# Fitting a helical minibinder to a sulfur transferase

How can a small protein cover a patch of leucine and isoleucine while accommodating the serines and charged side chains among them? Burying nonpolar surface generally favors association, but stripping water from a polar group is costly unless that group finds a new partner. This was the problem posed by a largely helical site on a TIGR01244 family sulfur transferase from Alteromonadaceae.

Target sequence: MSIVNLNDHFSVSGELNKQQLSELIENGLTMLINVRPDNETDQQKTSREWKLLCDSLGVSYQHIPVNSGCYAKQQIALFKQVLEQQNGLVHCFCRSGTRAAHLWALSQKEQSSFQQLQRICSSKGYDLSAIKDYFAD

Starting binder, 84 residues: NSSSAPPGSPAGRAARRERYRAALPIFERHIARLIRLRVRLIAQIGSGSVSGGAAEEAEARLAIVQEFIVLFRREAAKLRRKLA

Structure prediction before any mutation:
């Protein structure tokens, strides 16, 4: 899975290997957000393992586990808060990057329309149709 | 915006060199931090001040630290060659 920049300060992917993590650090990574629940696949690095790695590398780490299509207001608020606290690159991953892109778009709801966010995300391979109803207000 | 310039053009080459110049000190800072952490972890493990699960965690951290020192030194060396 490749790293996909949704803007100059935020990127998404599937699960990272160490070369991809090194690339993110090269680009100024300050915060890694894992939105993948533990134990989705047998070979998955756990959130505890990710935290140990990030702590060792001096990168901030946040685990916000979500299931596809199930984004609670509290999860969206925490995601937005985490983004607002960072001055460097923030990266978010799940299995494919789709949940990460969904949470990013939901966190941008007050600054951008659904149409604008869908245009950005779909041009980069992420469809936001499943979260359109979150923008209905 | 640097992605819009052809890679072989003067603008594309200048953008790549600027990225390399910006990245090198980032790796150097991380390497320095990792080396300081390695010293602390070796001392902690060698003194016996931790035991059981805490010792296992300290050894796991040391393994990570040593792996990334190697990786980041390789990346920094690549960047130095590209800037030479």
């Amino acid at each position: 899975m490749s790293i996909v920049n949704l803007n100059d300060h935020f990127s998404v992917s599937g699960e990272l290997n160490k070369q991809q993590l090194s690339e993110l650090i090269e680009n100024g990574l300050t915060m890694l957000i894992n939105v993948r629940p533990d134990n989705e696949t047998d070979q998955q690095k756990t959130s505890r393992e990710w935290k140990l790695l990030c702590d060792s590398l001096g990168v901030s780490y946040q685990h916000i586990p979500v299931n596809s299509g199930c984004y609670a207001k509290q999860q969206i608020a925490l995601f937005k808060q985490v983004l607002e606290q960072q001055n460097g690159l923030v990266h978010c991953f799940c299995r494919s990057g789709t949940r990460a892109a969904h949470l990013w778009a939901l966190s941008q709801k007050e600054q951008s329309s659904f149409q604008q966010l869908q245009r950005i995300c779909s041009s980069k391979g992420y469809d936001l149709s499943a979260i359109k109803d979150y923008f209905a207000d | 915006n640097s992605s819009s310039a052809p890679p072989g053009s003067p603008a594309g080459r200048a953008a790549r060199r600027e990225r390399y110049r910006a990245a090198l000190p980032i790796f150097e800072r991380h390497i320095a931090r990792l080396i300081r952490l390695r010293v602390r972890l070796i001392a902690q493990i060698g003194s016996g001040s931790v035991s059981g699960g805490a010792a296992e965690e300290a050894e796991a951290r040391l393994a990570i630290v040593q792996e990334f020192i190697v990786l980041f030194r390789r990346e920094a060396a690549k960047l130095r060659r590209k800037l030479a």

Nothing here was measured experimentally; all structures and binding effects were computational predictions.

The target offered nonpolar L21, I25, L52, L53 and L57 alongside polar K18, S22, E26, D55 and S56. The binder met them with helix 1, through positions from 23 to 37, and helix 2, through positions from 57 to 75. Each variant was made from, and compared with, the best design so far, called the template.

## The leucine patch and its border

The first variant carried R61F, and the prediction was greatly reduced binding. In the template, R61 on binder helix 2 lay against target L52. With phenylalanine there, the binder could not be placed reliably, so its new contacts were unknown. Arginine offers a flexible hydrocarbon stalk with a water-loving tip, a combination that a rigid ring may have been unable to replace.

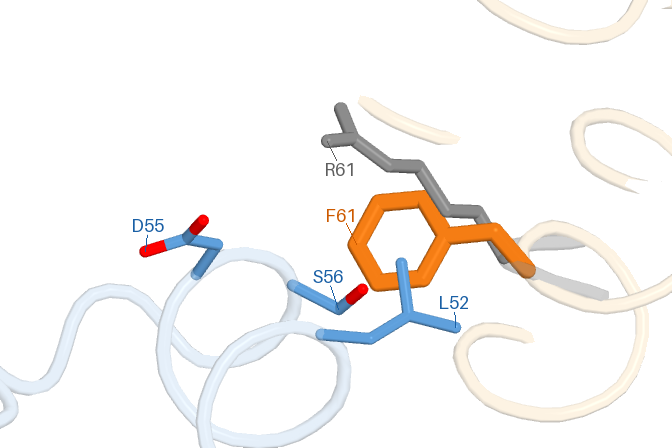
R61F overlaid on the template's pose near target L52, D55 and S56, with the old side chain gray, the new one orange and target residues blue. The close-ups each come from a single predicted structure, whose polar contacts are dashed; the discussion ignores those that don't recur across predictions.

With R61K in place, the target was predicted to be engaged about as well as by the template. Lysine kept the contact with target L52, although binder I26 lost its contact with target I25. This suggested that either long, flexible, positive side chain could serve at position 61. The template retained arginine.

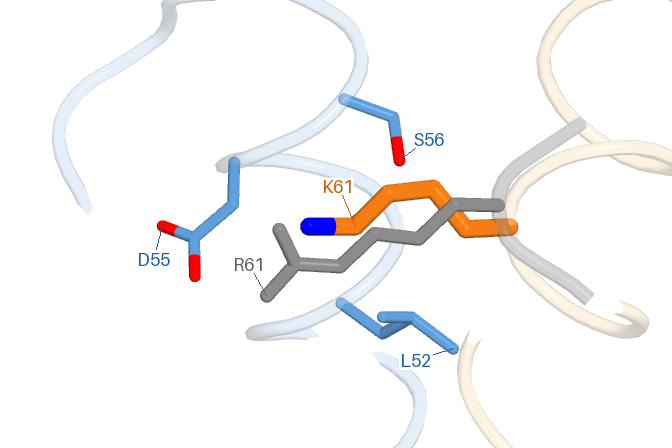
R61K beside target L52, D55 and S56.

Engineered into the template together, F27Q, F68M and F72M sharply loosened predicted binding. F27 on helix 1 had rested against target E26, while F68 and F72 on helix 2 had between them covered target K18, L21, S22, I25, L53 and L57. No dependable binding arrangement emerged. Losing broad rings over the nonpolar patch was a plausible cause, but no substitution could be blamed individually.

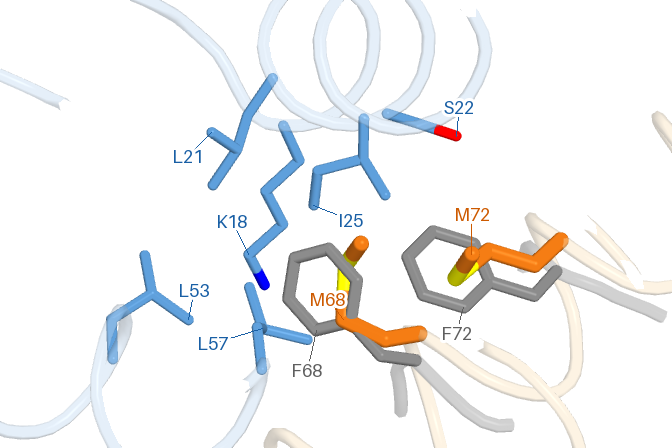
F68M and F72M with target K18, L21, S22, I25, L53 and L57.

Next came I64H, for which the computed verdict was much weaker binding. I64 on helix 2 had nestled against target L52 and L53, and the variant's position on the target was uncertain. Histidine is flat and polar, so it probably suited this pair of leucines poorly: their side chains offer its ring nitrogens no hydrogen bonds.

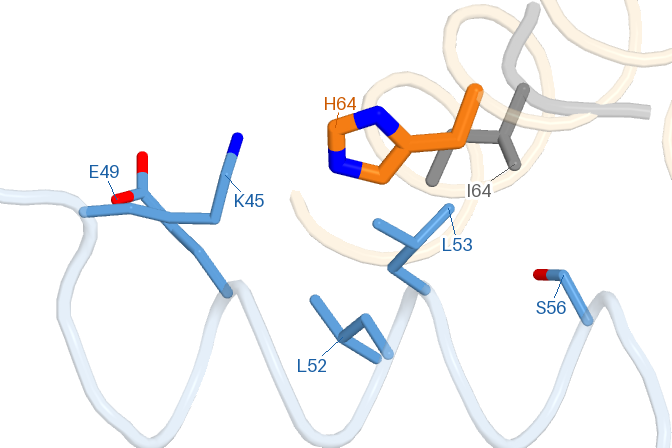
I64H among target K45, E49, L52, L53 and S56.

With A23I, R61Y and F68M in place, modelled engagement was far worse than the template's. The original binder residues had contacted target E26, L52 and the patch around L21, respectively; their replacements could not be located with confidence. Both a ring at 61 and methionine at 68 had appeared in earlier unfavorable variants, but their effects could not be separated here from that of enlarging residue 23.

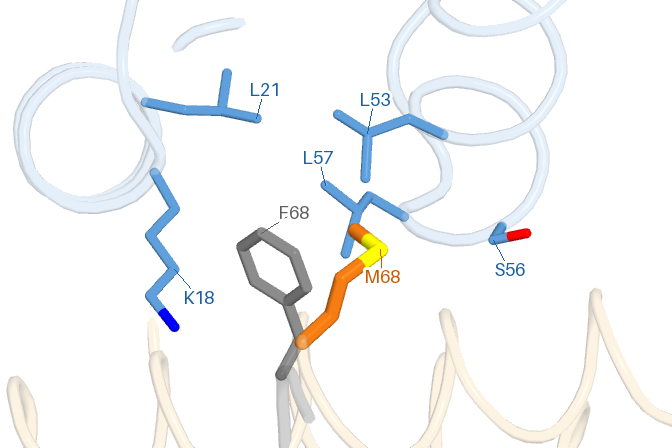
F68M overlaid on the template's pose, with target K18, L21, L53, S56 and L57.

Introduced together, L34I, I64V and V65W greatly loosened predicted binding. Binder L34 had met target L57, binder I64 had met target L52 and L53, and binder V65 had only grazed target S56. The variant yielded no trustworthy complex. All three positions stayed hydrophobic, so shape was the likelier problem, whether from the shifted branch, the shorter side chain or the bulky new ring.

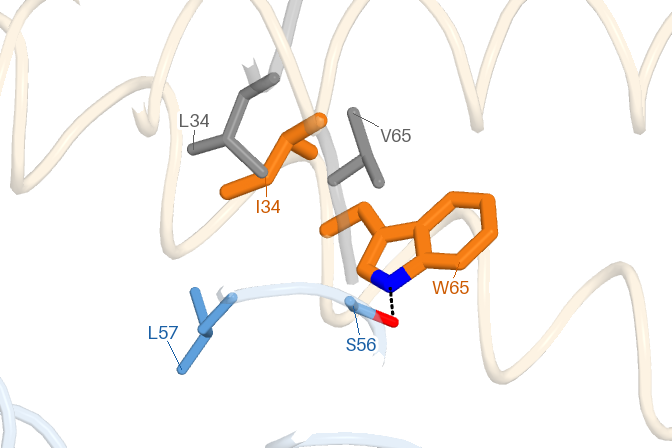
L34I and V65W near target S56 and L57.

For R33Q, the prediction was reduced binding. R33 on helix 1 had hydrogen-bonded to the backbone of target D55 and S56, where a helix gave way to a loop. Carbonyls at a helix end often lack partners, making them good acceptors for arginine. The shorter, neutral glutamine may have served them less well, although its placement was too uncertain to tell. The starting design remained the template.

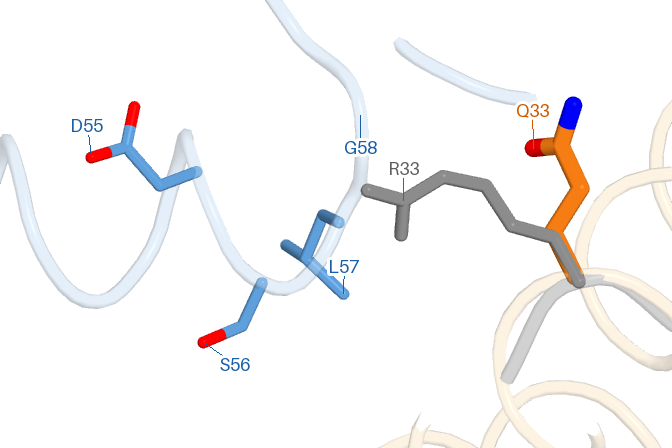
R33Q overlaid on the template's pose, beside target D55, S56, L57 and G58.

## Around target S22 and E26

With F27R in place, the target was predicted to be engaged far better than by the template. Phenylalanine on helix 1 had leaned against target E26 without answering its charge. Arginine kept that contact, added a salt bridge to E26, and hydrogen-bonded to both the side chain and backbone of target S22. Binder I26 also shifted from target I25 to E26. Giving these polar groups a complementary partner probably explained the gain, and this variant became the template.

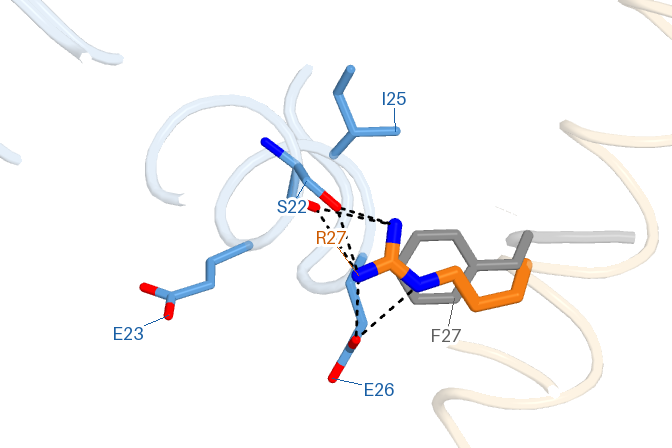
F27R with target S22, E23, I25 and E26.

Engineered into this new template, E75Q severely loosened computed binding. E75 on helix 2 had sat near target E26, so removing its charge might have seemed a way to relieve repulsion. Yet glutamine only brushed target Q19, S22 and E26. Binder R27 lost both hydrogen bonds to S22, and binder A23 lost contact with E26. The glutamate may have helped position R27, a reason to read any like-charge pair together with its neighbors.

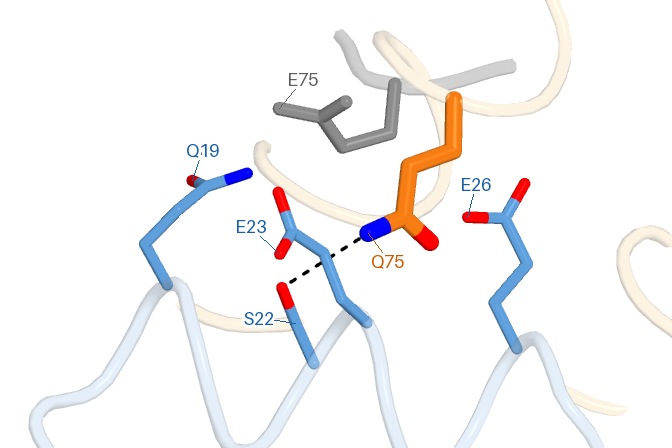
E75Q near target Q19, S22, E23 and E26.

## Across the two target helices

The next variant combined R33H, L37W and F72L, and the prediction was greatly reduced binding. Histidine lost the hydrogen bond to the target S56 backbone, and tryptophan lay against target G58 rather than S56. Leucine at 72 merely skimmed target S22 and E26, whereas phenylalanine had covered S22 and I25.

Elsewhere, binder H30 gained a hydrogen bond to target E26, but binder R27 lost its bonds to S22, and binder E57 approached the like-charged target D55. Such scattered changes suggested a shifted interface, with no single substitution identifiable as the cause.

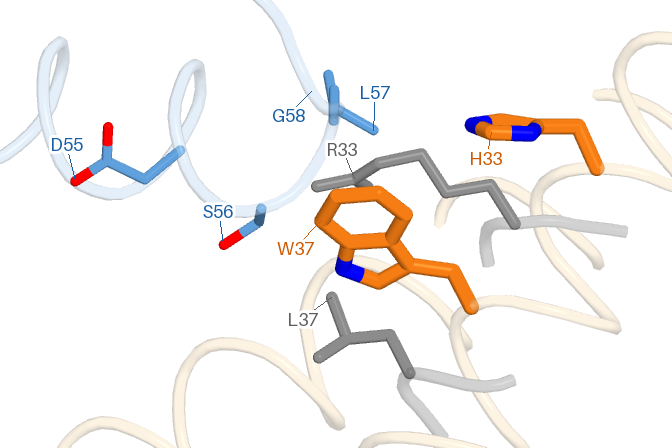
L37W and R33H beside target D55, S56, L57 and G58.

With F68W, F72W and R74M in place on helix 2, predicted engagement was better than the template's. W68 kept the contacts with target K18, L21, L53 and L57 and added S22. W72 lay against target I25 and L57 and hydrogen-bonded to S22, something phenylalanine's ring cannot do. Binder L71 lost its contacts with target K18 and S22, and position 74 made no lasting contact before or after.

Tryptophan's broad ring and NH donor plausibly suited a nonpolar patch bordered by serine, though the gain belonged to the set as a whole. All three substitutions entered the template.

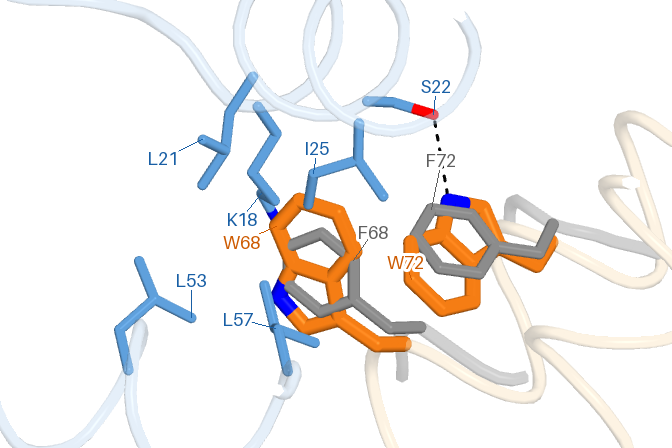
F68W and F72W with target K18, L21, S22, I25, L53 and L57.

## The flanks, from target K18 to S56

Built into that template, A23Q, R33H and R61F greatly loosened modelled binding. They replaced the binder residues that had met target E26, the S56 backbone and L52, respectively, and no reliable docked arrangement remained. R61F had been unfavorable alone and may have contributed again, but the roles of the other two were unresolved.

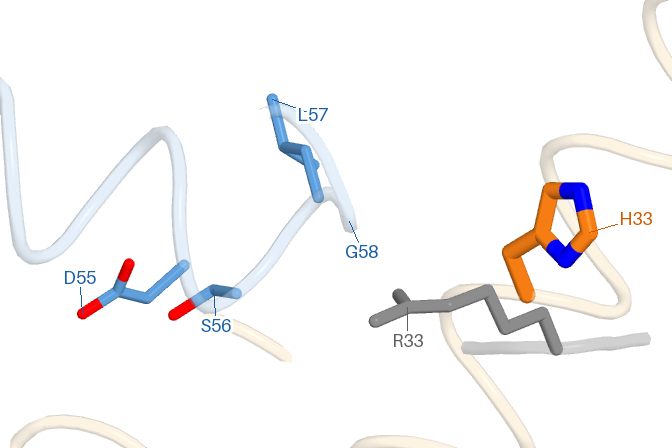
R33H overlaid on the template's pose, near target D55, S56, L57 and G58.

For E67Q, the computed verdict was reduced binding. E67 on helix 2 had lain alongside target K18 and formed a salt bridge with it. Glutamine made only glancing contact with that lysine, and binder R27 lost its hydrogen bond to the target S22 side chain. Because glutamine is about the size of glutamate, the missing charge was the likeliest explanation.

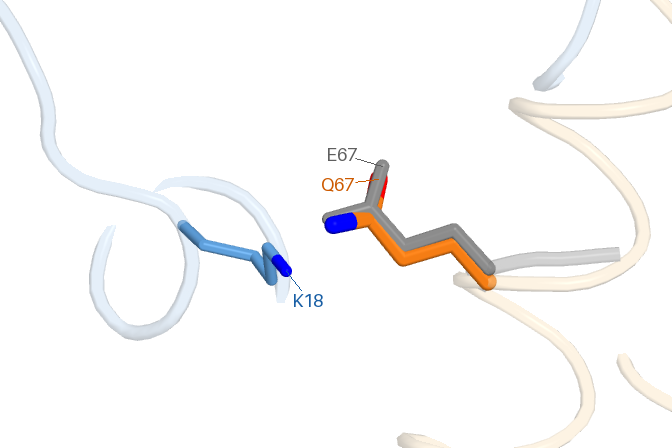
E67Q beside target K18.

With A23Q, R33H and L37W in place, the target was predicted to be engaged far less well. All three positions lay on helix 1, where A23 had met target E26, and R33 and L37 had met target S56. The new complex was too uncertain for its contacts to be read. Every variant containing R33H had fared poorly, but always in company, so histidine's own cost was unknown.

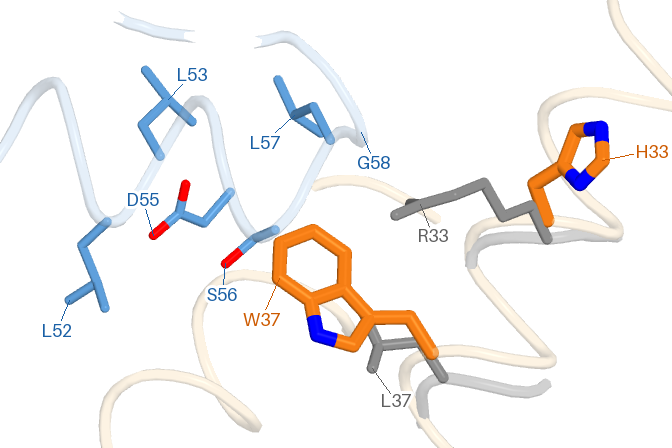
R33H and L37W overlaid on the template's pose, with target L52, L53, D55, S56, L57 and G58.

Engineered into the template, R33Q, E57L and A60V sharply weakened predicted binding. On helix 2, the new leucine settled against target L52, which glutamate had only grazed, while valine at 60 stayed as marginal as alanine. Binder R61 gained a hydrogen bond to target S56. Glutamine at 33, however, lost arginine's bond to the S56 backbone and found no stable partner. Since R33Q alone had also been unfavorable, that loss probably contributed despite the added contacts.

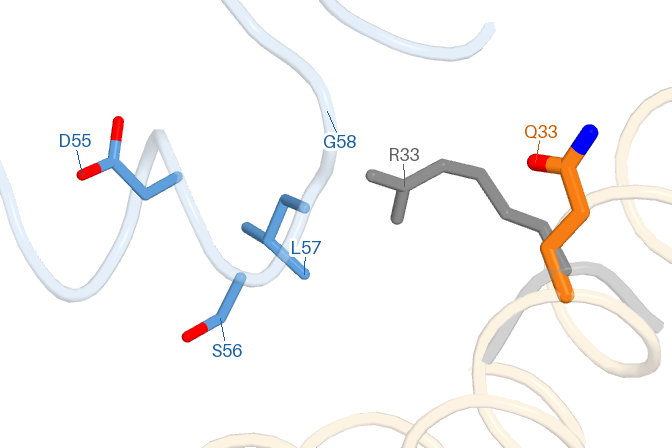
R33Q near target D55, S56, L57 and G58.

For E67D, the prediction was essentially unchanged binding. The shorter aspartate no longer lay along target K18 but kept the salt bridge, and binder L71 regained contact with that lysine. Set beside E67Q, this suggested that charge mattered more than length at position 67. The template kept glutamate.

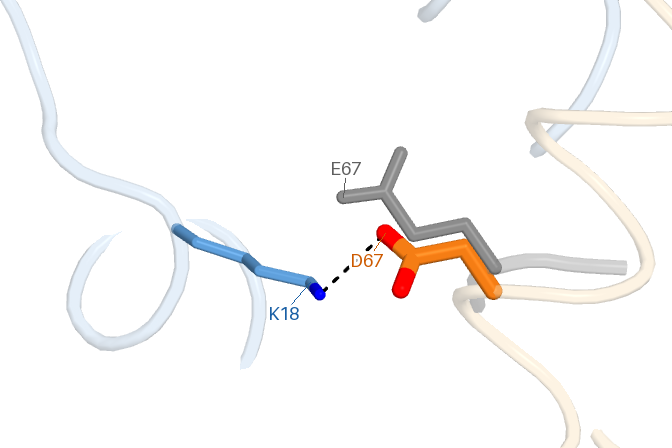
E67D beside target K18.

## What the target wanted from a binder

The best design carried F27R, F68W, F72W and R74M. It was predicted to bind far better than the starting design, with a confidently modelled interface.

Final sequence: NSSSAPPGSPAGRAARRERYRAALPIRERHIARLIRLRVRLIAQIGSGSVSGGAAEEAEARLAIVQEWIVLWRMEAAKLRRKLA

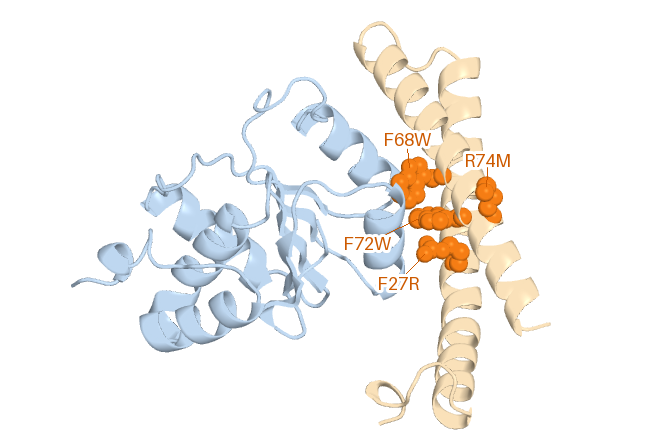
The final complex, with the target pale blue, the binder pale orange and side chains that differ from the start as orange spheres.

Over the target's nonpolar patch, the predictions favored isoleucine at binder position 64 and large aromatics at 68 and 72, where the best design had tryptophans that also reached target S22. Binder L34 and L37 extended the coverage to target L57 and S56, though neither was changed alone.

Around that patch, they favored specific polar partners: arginine at binder position 27 for target S22 and E26, arginine at 33 for the target S56 backbone, and either acidic residue at 67 for target K18. Arginine or lysine suited position 61 against target L52. Glutamate was preferred to glutamine at 75 despite the nearby target E26, and in the final design it hydrogen-bonded to target S22.

The predictions argued against an aromatic ring at 61, histidine at 64, and neutral glutamine in place of the charged residues at 33, 67 or 75. Overall, they favored well-fitted hydrophobic side chains over the leucines, with charged and hydrogen-bonding partners kept along the border.